Antibody Fv variants against ribosomal protein bS16

The target is small ribosomal subunit protein bS16 from Acholeplasma laidlawii: MAVKLRLQRFGNHKRPFYRIVAADAKAPRDGKFLEIVGTYEPIKGAVAVDSEKVQAWMNNGAQPTDTVKSLFKKFNVLNK

The starting Fv, with heavy and light chains each numbered sequentially: VH: EVTLKESGPALVKPTQTLTLTCTFSGFTLTRRYEVLGWIRQPPGKALEWLANIYGNDYKDYNPSLKNRLTISKDTSKNQVVLTMTNMDPVDTATYYCARVELRVPRVWGQGTMVTVSS VL: DIQMTQSPSSLSASVGDRVTITCLASEDIRGLLAWYQQKPGKAPKLLIYAAYRLQSGVPSRFSGSGSGTDYTLTISSLQPEDFATYYCQQYNDEPFTFGGGTKVEIK

Predicted structure:
Amino acid sequence: MAVKLRLQRFGNHKRPFYRIVAADAKAPRDGKFLEIVGTYEPIKGAVAVDSEKVQAWMNNGAQPTDTVKSLFKKFNVLNK
Amino acid sequence: EVTLKESGPALVKPTQTLTLTCTFSGFTLTRRYEVLGWIRQPPGKALEWLANIYGNDYKDYNPSLKNRLTISKDTSKNQVVLTMTNMDPVDTATYYCARVELRVPRVWGQGTMVTVSS
Amino acid sequence: DIQMTQSPSSLSASVGDRVTITCLASEDIRGLLAWYQQKPGKAPKLLIYAAYRLQSGVPSRFSGSGSGTDYTLTISSLQPEDFATYYCQQYNDEPFTFGGGTKVEIK
Repeated sequence: MAVKLRLQRFGNHKRPFYRIVAADAKAPRDGKFLEIVGTYEPIKGAVAVDSEKVQAWMNNGAQPTDTVKSLFKKFNVLNK
Repeated sequence: EVTLKESGPALVKPTQTLTLTCTFSGFTLTRRYEVLGWIRQPPGKALEWLANIYGNDYKDYNPSLKNRLTISKDTSKNQVVLTMTNMDPVDTATYYCARVELRVPRVWGQGTMVTVSS
Repeated sequence: DIQMTQSPSSLSASVGDRVTITCLASEDIRGLLAWYQQKPGKAPKLLIYAAYRLQSGVPSRFSGSGSGTDYTLTISSLQPEDFATYYCQQYNDEPFTFGGGTKVEIK
């Protein structure tokens, strides 16, 4: 089983809201997930990431999607 | 540990402006992931979301009340202030502040009852 | 605005009963639904978020289910301390809106 750290999109086109989740790679994008590890609200400039949970998932082989990886770099959310 | 406490007048006359203060601890409300919200509840009725303020000072208001609400923060005092203009008896409610996490109010203050009457 | 309709508005049940409370959204809320318990004179307490995720410290007899517009809170074996009013809330789109509440009374 491959686990991804990926975004799920919510809200509307004017006020998008994203959840960052650990999910089975086979699961539908908006389906059930293993754990919520963060949120991203681009219009509000708000990002919250539980870096300990993210690091634990990545240490256990979870791979962030390219979009999540870029988000982590943009906001420097994995540095303590 | 996150704690929040609401303070303000118990009684307000119609047309007056209500000013409520939320004093908090356990976070600084300076990080873009930190969010504090206000929610009210008329006696015996459902809860109504009023406003959120973010650590980066982004402010978000219930559209039905936007023209009457102003939210601001003073992070040096660990306080958020909500003002609501032109109070009316229908605004009688318990007002809560809450720490919002992942878009959900997770830690709530005890609430403060505000009665609007002549 | 997304309207949240709860049913029933009240119910009476015995200790040990299975209790089910329904919440209907006026449009798809994508599972972004929370359940709260509120006892008289107290602030609401978060029970469930993301439709089915149990908040830390909440007993496992509470569960949530549903998708789209239809959501359900279930108490598998009602306990005396579960006498309270329960509210659902959507957080998919602003304004974040709450249901009208379901009062659970113990027989």

Every structure and binding outcome here comes from computational prediction, and none is measured.

1. The first candidate combines light Y49M, Y52W and E94Q, and it is a poorer predicted binder than the start. The swaps sit in the framework, CDR-L2 and CDR-L3, respectively. Neither version has a reliable placement on the target, so contacts cannot explain the drop. The start remains the parent sequence, the best so far and the basis for the next candidate.

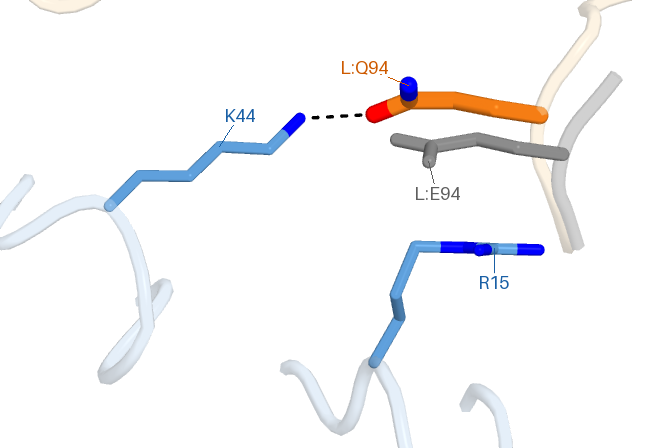
Light E94Q near target Arg15 and Lys44, with the old side chain gray, the new one orange and target residues blue. Only one of the repeated predictions is pictured each time, with dashes for its possible hydrogen bonds; the text goes by what most predictions agree on, which may be fewer bonds.

2. With light R53V in CDR-L2 and light E94D in CDR-L3, predicted binding is essentially unchanged. One swap removes a positive charge and the other shortens an acidic side chain. The Fv still has no dependable docking position, and neither swap is kept.

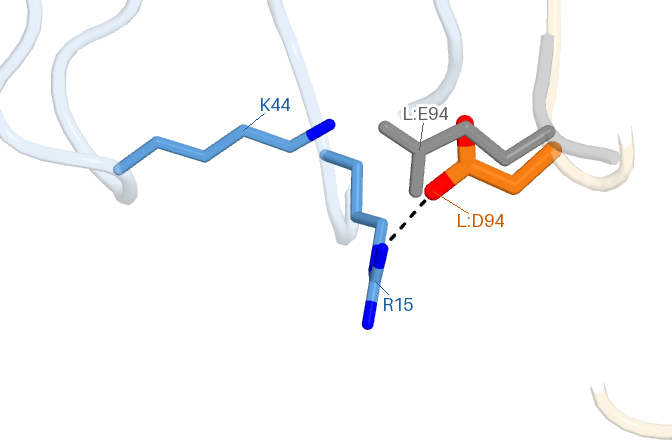
Light E94D with target Arg15 and Lys44.

3. Heavy Y33S, alone in CDR-H1, greatly improves predicted binding. The Fv now takes a well-defined pose, in which heavy Ser33 rests against target Ala48 and shares a main-chain hydrogen bond with target Val47. Backbones must come close to bond this way, so a small side chain probably suits this target strand better than a bulky ring. This candidate becomes the parent sequence.

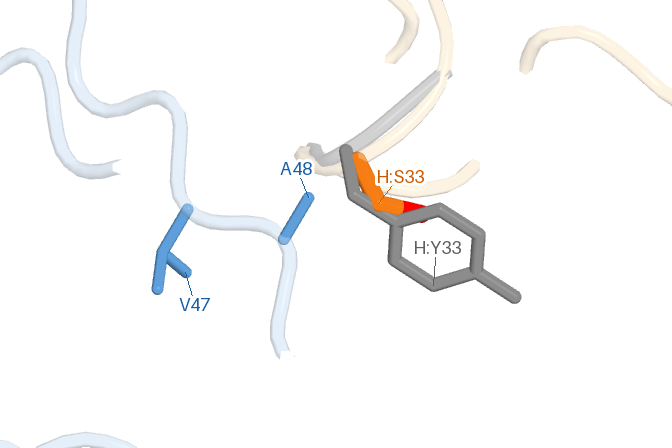
Heavy Y33S beside target Val47 and Ala48.

4. Pairing heavy R103D with light Y52V is predicted to destabilize the complex severely. In the parent sequence, heavy Arg103 of CDR-H3 lies against target Phe17 and forms a salt bridge with target Glu41, while light Tyr52 contacts target Phe33. The candidate has no reliable pose. Aspartate might repel Glu41, though the loss of the light-chain ring could also contribute.

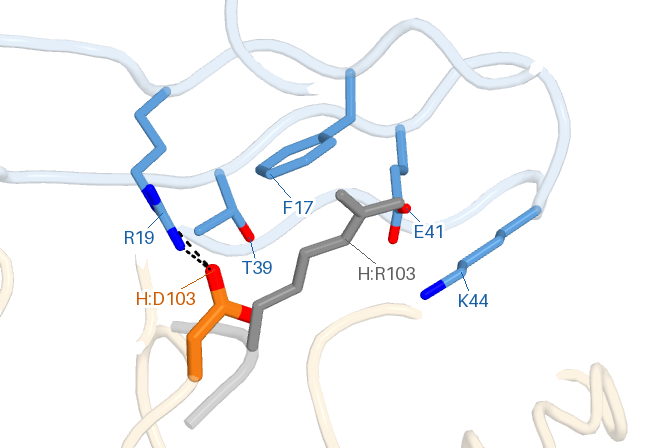
Heavy R103D among target Phe17, Glu41 and Lys44.

5. Heavy R32S leaves predicted binding about where it was. In CDR-H1, Arg32 hydrogen-bonds to the backbone of target Gly45 and Val47 and leans on target Val47 and Phe75. Serine still bonds to the Val47 backbone and touches target Ala46. Elsewhere, added packing may offset lost polar contacts, including the salt bridge from light Arg30 to target Asp30. The parent sequence stays.

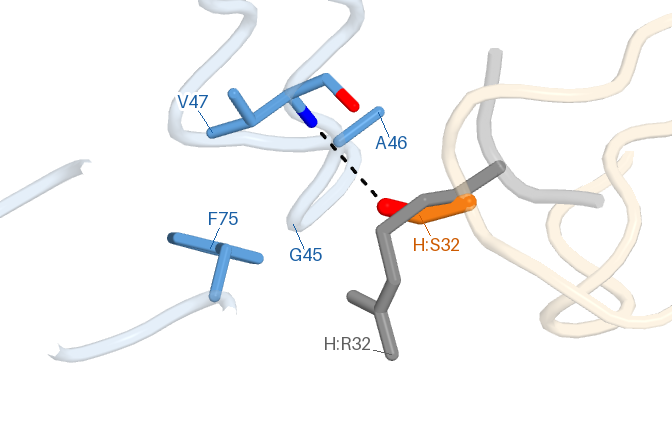
Heavy R32S with target Gly45, Ala46, Val47 and Phe75.

6. Light L32S in CDR-L1 makes neither a better nor a poorer predicted binder. Leucine sits against target Phe10 and Phe17, which serine hardly reaches. New hydrogen bonds, from light Gly31 to target Arg19 and from light Tyr52 to the backbone of target Phe33, may compensate. The swap is not adopted.

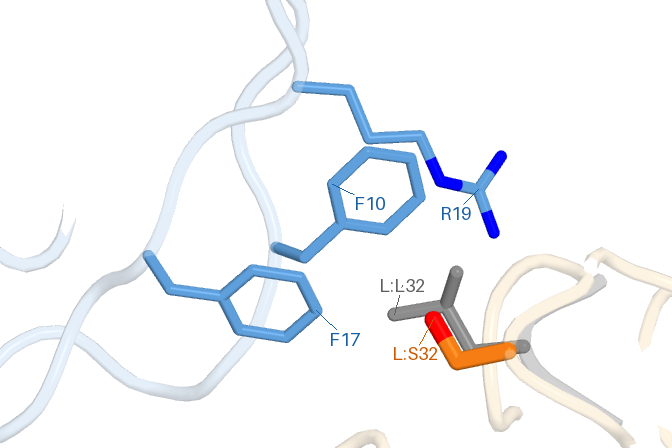
Light L32S near target Phe10, Phe17 and Arg19.

7. Light R30Y, D93Y and E94Q together reduce predicted binding sharply. In the parent sequence, light Arg30 pairs with target Asp30, light Asp93 hydrogen-bonds to target Asn12, and light Glu94 forms salt bridges with target Arg15 and Lys44. The replacements are all neutral, and no clear pose survives. Charge matching in CDR-L1 and CDR-L3 plausibly matters, but no single swap can be blamed.

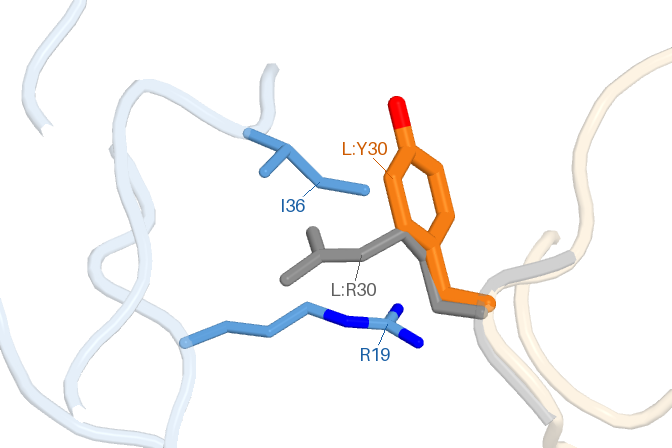
Light R30Y near target Arg19 and Ile36, with the old binder laid onto the new pose.

8. A candidate with heavy N56L and light R53M is a much poorer predicted binder. Heavy Asn56 in CDR-H2 hydrogen-bonds to the backbone of target Lys44 and Gly45, which a leucine side chain cannot do. Light Met53 keeps arginine's contact with target Phe33 but loses its bond to the backbone of target Leu34. Heavy Tyr54 also loses its bond to target Glu41, so the cost may reflect a wider loss of polar contacts.

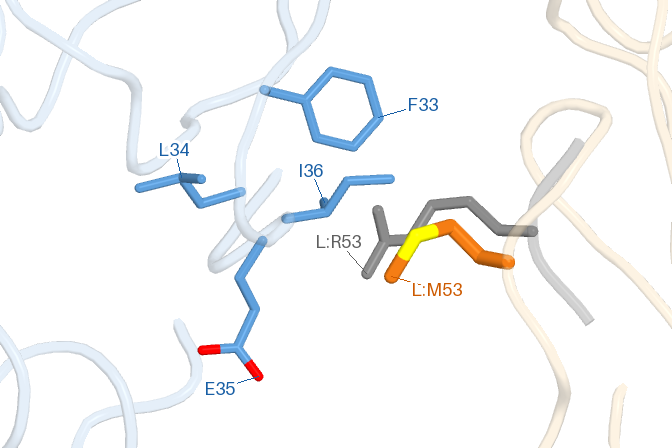
Light R53M beside target Phe33, Leu34, Glu35 and Ile36.

9. Heavy S33F and R103W plus light A50W are predicted to destabilize the complex strongly. Large rings replace heavy Ser33 at target Val47 and Ala48, heavy Arg103 at target Glu41, and light Ala50, which only grazes target Arg19 and Phe33. The Fv can no longer be placed with confidence. Crowding and the missing salt bridge are both reasonable suspects.

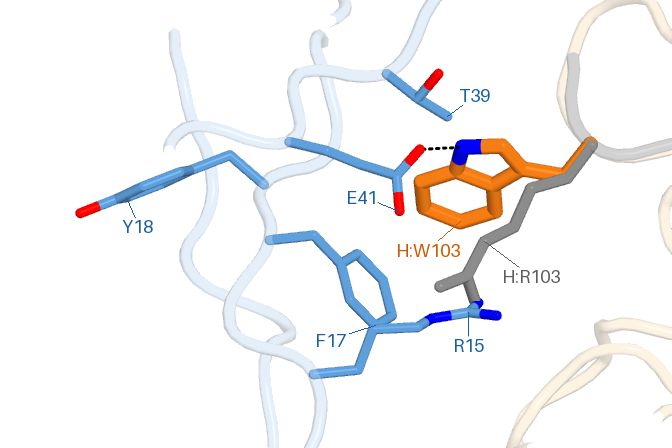
Heavy R103W near target Arg15, Phe17 and Glu41, with the old binder superposed on the new pose.

10. Combining heavy R32S and E101H with light L32S improves predicted binding. Heavy Ser32 gives up arginine's reach to target Phe75 but bonds to the target Val47 backbone. Light Ser32 trades leucine's nonpolar contacts for a hydrogen bond to target Arg19. In CDR-H3, Glu101 has no stable contact, whereas His101 brushes target Ala48 and Val49, and neighboring heavy Leu102 gains packing against target Gly38 and Ala48. Each serine swap is neutral alone, which suggests that the histidine or the combination is responsible. All three enter the parent sequence.

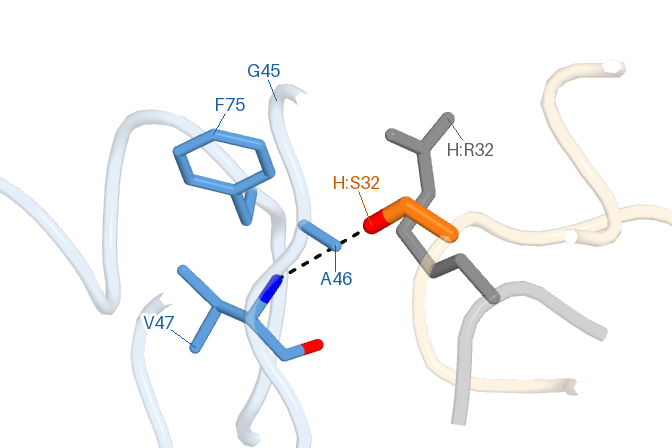
Heavy R32S alongside target Gly45, Ala46, Val47 and Phe75.

11. Heavy Y58Q with light D93R and E94W probably reduces predicted binding. Heavy Tyr58 in CDR-H2 covers target Ile43 and Lys44, while glutamine reaches only Lys44. Light Arg93 touches target Asn12 without aspartate's hydrogen bond, and light Trp94 lacks glutamate's salt bridges to target Arg15 and Lys44. Removing acids beside this basic patch may cost more than the new heavy-chain hydrogen bonds to it return.

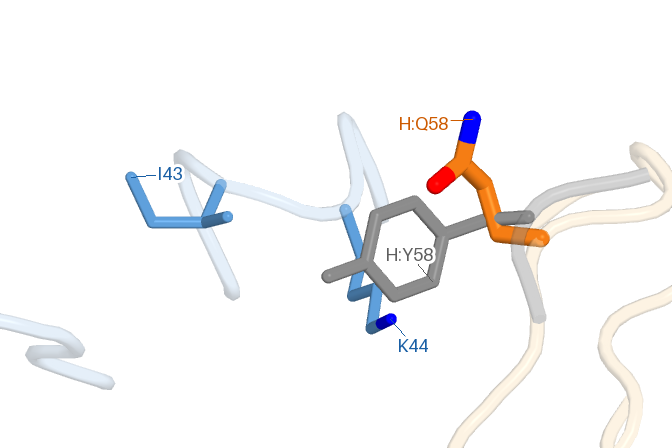
Heavy Y58Q with target Ile43 and Lys44.

12. Predicted binding holds about level with heavy L102Y and light Y52M and N92E. Heavy Tyr102 keeps leucine's contacts, extends to target Ile36 and Val37, and bonds to the backbone of target Val37 and Asp50. Light Glu92 preserves asparagine's bond to the target Gly11 backbone. However, light Met52 loses a faint contact with target Phe33, and light Ser32 lets go of target Arg19. The added contacts bring no net gain, and the parent sequence stands.

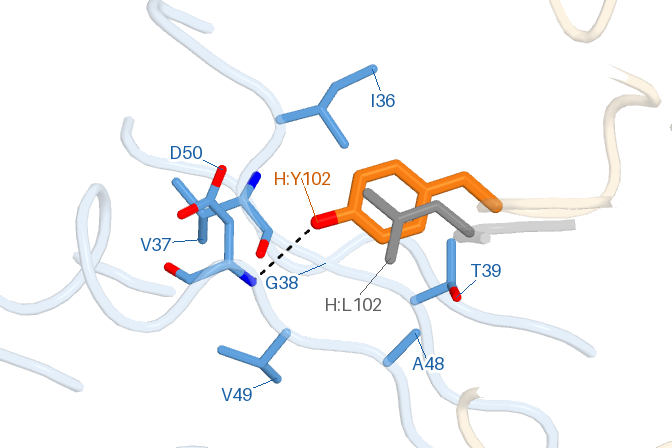
Heavy L102Y among target Ile36, Val37, Gly38, Thr39, Ala48 and Asp50.

13. Heavy N56S and R103M with light R30K give a poorer predicted binder. Heavy Ser56 loses asparagine's bonds to the backbone of target Lys44 and Gly45. Heavy Met103 still lies against target Phe17 and Glu41 but cannot form the salt bridge, while light Lys30 retains contact with target Phe10. The lost heavy-chain polar interactions seem the likelier cause, although neither swap is tested alone.

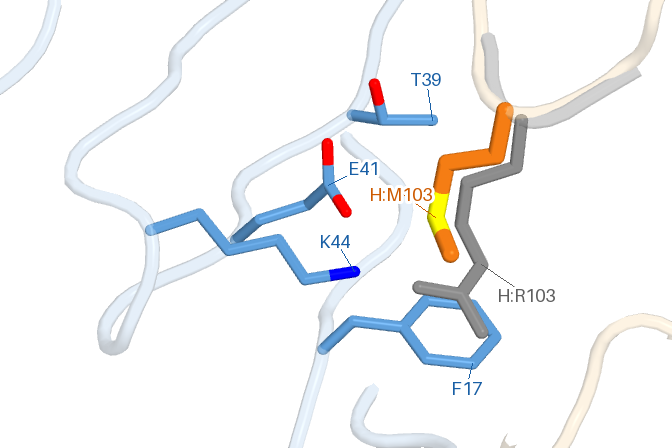
Heavy R103M with target Phe17, Thr39, Glu41 and Lys44.

14. With heavy S33Y and L102S and light S32L, predicted binding is reduced. Heavy Tyr33 presses against target Val47 as well as Ala48, and light Leu32 exchanges the bond to target Arg19 for contact with target Phe10 and Phe17. Heavy Ser102 loses leucine's packing along target Gly38, Thr39 and Ala48. The pose shifts, perhaps because bulk is added in CDR-H1 and removed from CDR-H3.

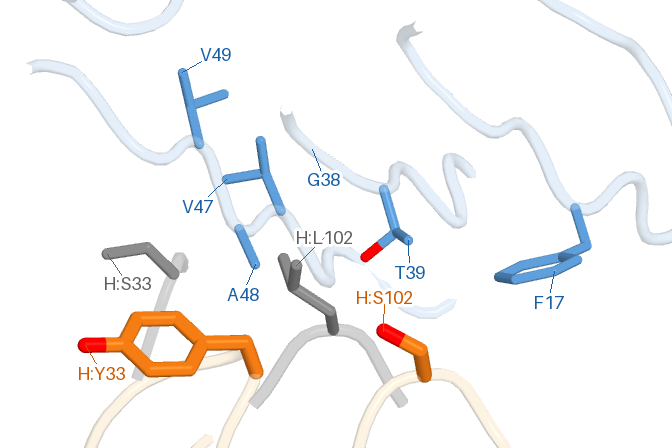
Heavy L102S and S33Y near target Gly38, Thr39, Val47 and Ala48.

15. Heavy H101K plus light N92F is predicted to destabilize the complex greatly. Heavy Lys101 loses histidine's slight contact with target Ala48 and Val49. Light Phe92 lies against target Phe10 and Gly11 but gives up the hydrogen bond to the Gly11 backbone, and the bond from light Ser32 to target Arg19 also goes. Leaving a backbone group without its partner could be costly, but these modest changes do not fully explain so large a drop.

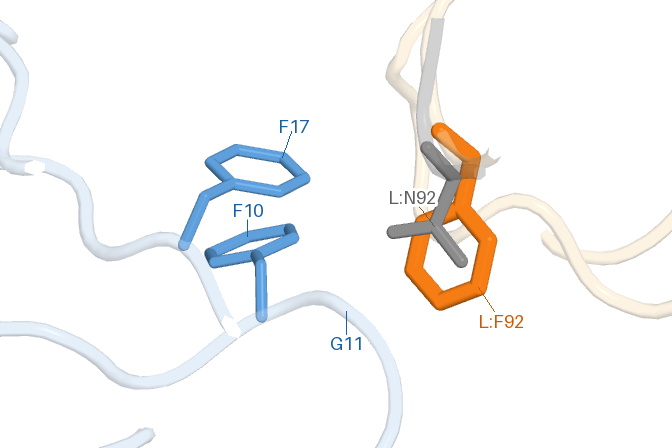
Light N92F beside target Phe10, Gly11 and Phe17.

16. Light Y52F and R53I, both in CDR-L2, yield a better predicted binder. Light Phe52 settles against target Phe33, which tyrosine only skims in the parent sequence. Light Ile53 replaces arginine's bond to the target Leu34 backbone with packing against target Ile36. Nonpolar side chains appear to suit this hydrophobic patch. Elsewhere, heavy His101 gains a hydrogen bond to target Asp50, and light Ser32 loses its bond to target Arg19. The swaps share the credit and both join the parent sequence.

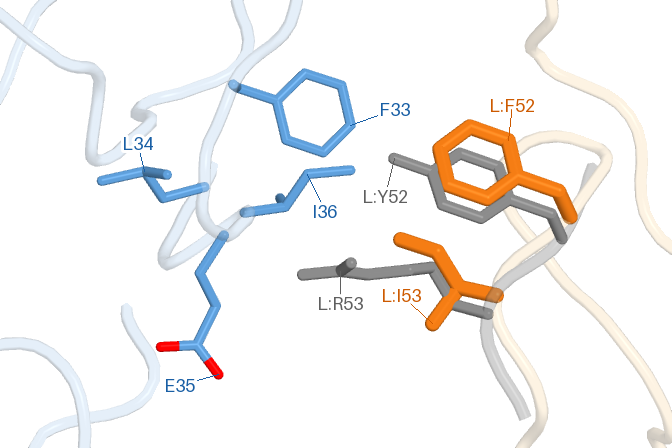
Light R53I and Y52F with target Phe33, Leu34, Glu35 and Ile36.

17. Predicted binding falls steeply with heavy Y54T and R103Y and light F96E. In the parent sequence, heavy Tyr54 in CDR-H2 both touches and hydrogen-bonds to target Glu41 and Lys44, heavy Arg103 pairs with that same glutamate, and light Phe96 just reaches target Lys44. The candidate has no trustworthy pose, possibly because all three swaps disturb the same charged site.

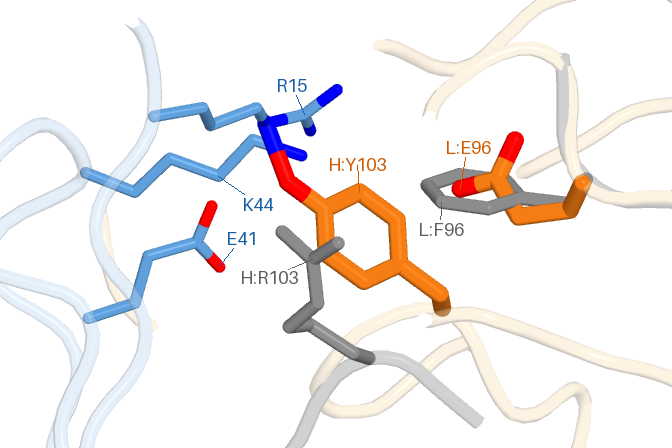
Heavy R103Y and light F96E near target Arg15, Glu41 and Lys44, with the old binder overlaid on the new pose.

18. Heavy T28S, R31T and L36V, all in CDR-H1, leave predicted binding effectively unchanged. Heavy positions 28 and 36 make no lasting target contact before or after. Heavy Thr31 drops arginine's bond to the backbone of target Asn76, while heavy Ser33 gains one to the backbone of target Val47. The Asn76 bond therefore looks dispensable or replaceable. The swaps are not carried forward.

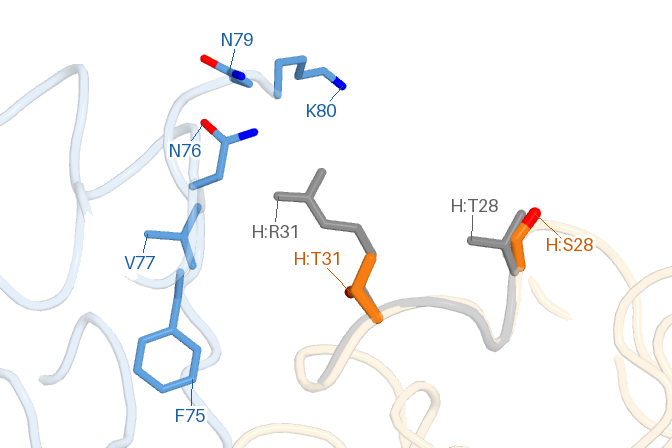
Heavy R31T and T28S near target Phe75, Asn76 and Val77.

19. Heavy Y58E, D60Y and L102F make a far poorer predicted binder. Heavy Glu58 loses tyrosine's contact with target Ile43 and Lys44, and heavy Tyr60 touches that lysine without aspartate's salt bridge. Heavy Asn56 also loses its bond to the Lys44 backbone. Heavy Phe102 spreads beyond leucine's footprint to target Ile36, Val37, Val49 and Asp50, but any benefit seems outweighed by the losses in CDR-H2.

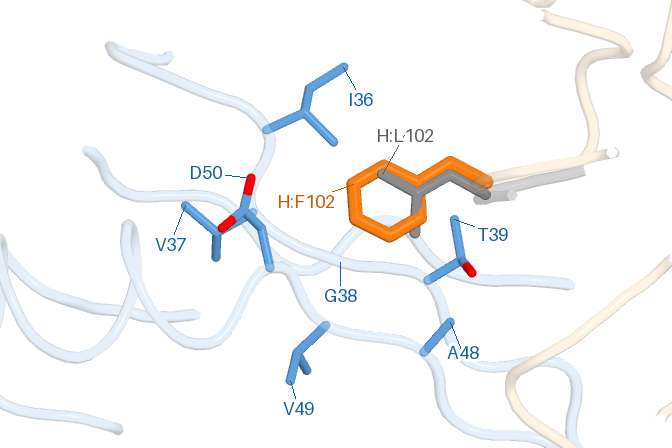
Heavy L102F among target Ile36, Val37, Gly38, Thr39, Ala48, Val49 and Asp50.

The best design overall is candidate 16, a far better predicted binder than the start, with a confidently modelled interface. It carries heavy R32S, Y33S and E101H and light L32S, Y52F and R53I.

Its sequence is: VH: EVTLKESGPALVKPTQTLTLTCTFSGFTLTRSSEVLGWIRQPPGKALEWLANIYGNDYKDYNPSLKNRLTISKDTSKNQVVLTMTNMDPVDTATYYCARVHLRVPRVWGQGTMVTVSS VL: DIQMTQSPSSLSASVGDRVTITCLASEDIRGSLAWYQQKPGKAPKLLIYAAFILQSGVPSRFSGSGSGTDYTLTISSLQPEDFATYYCQQYNDEPFTFGGGTKVEIK

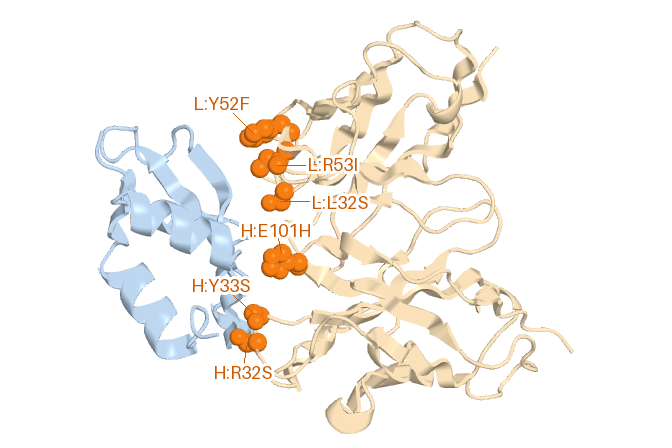
The whole final complex, with the target pale blue, the binder pale orange and side chains that differ from the start as orange spheres.

The predictions favor a binder that lets CDR-H1 approach the target strand at Ala46 to Ala48. A small residue at heavy 33 has the clearest support, since serine there gives a large predicted gain by itself. Around target Glu41 and Lys44, they favor heavy Tyr54 and Asn56 for hydrogen bonds, heavy Tyr58 for packing, and heavy Asp60 and Arg103 for salt bridges. Acidic light Asp93 and Glu94 complement target Arg15 and Lys44, and a polar side chain at light 92 bonds to the target Gly11 backbone.

Nonpolar side chains are favored at light 52 and 53, where phenylalanine and isoleucine meet target Phe33 and Ile36. Leucine at heavy 102 covers target Gly38, Thr39 and Ala48, and candidates with larger rings there show no net predicted gain. Next to it, heavy His101 offers a hydrogen bond to target Asp50. Heavy 28, 31, 32 and 36 and light 32 appear more forgiving.

The predictions argue against a ring at heavy 33, replacing heavy Arg103, removing the acids that face the basic patch, or trading the hydrogen bonds of heavy Asn56 and light Asn92 for hydrophobic bulk. Most of these warnings rest on combined swaps, so they are less certain for any one residue than the preference for a small side chain at heavy 33.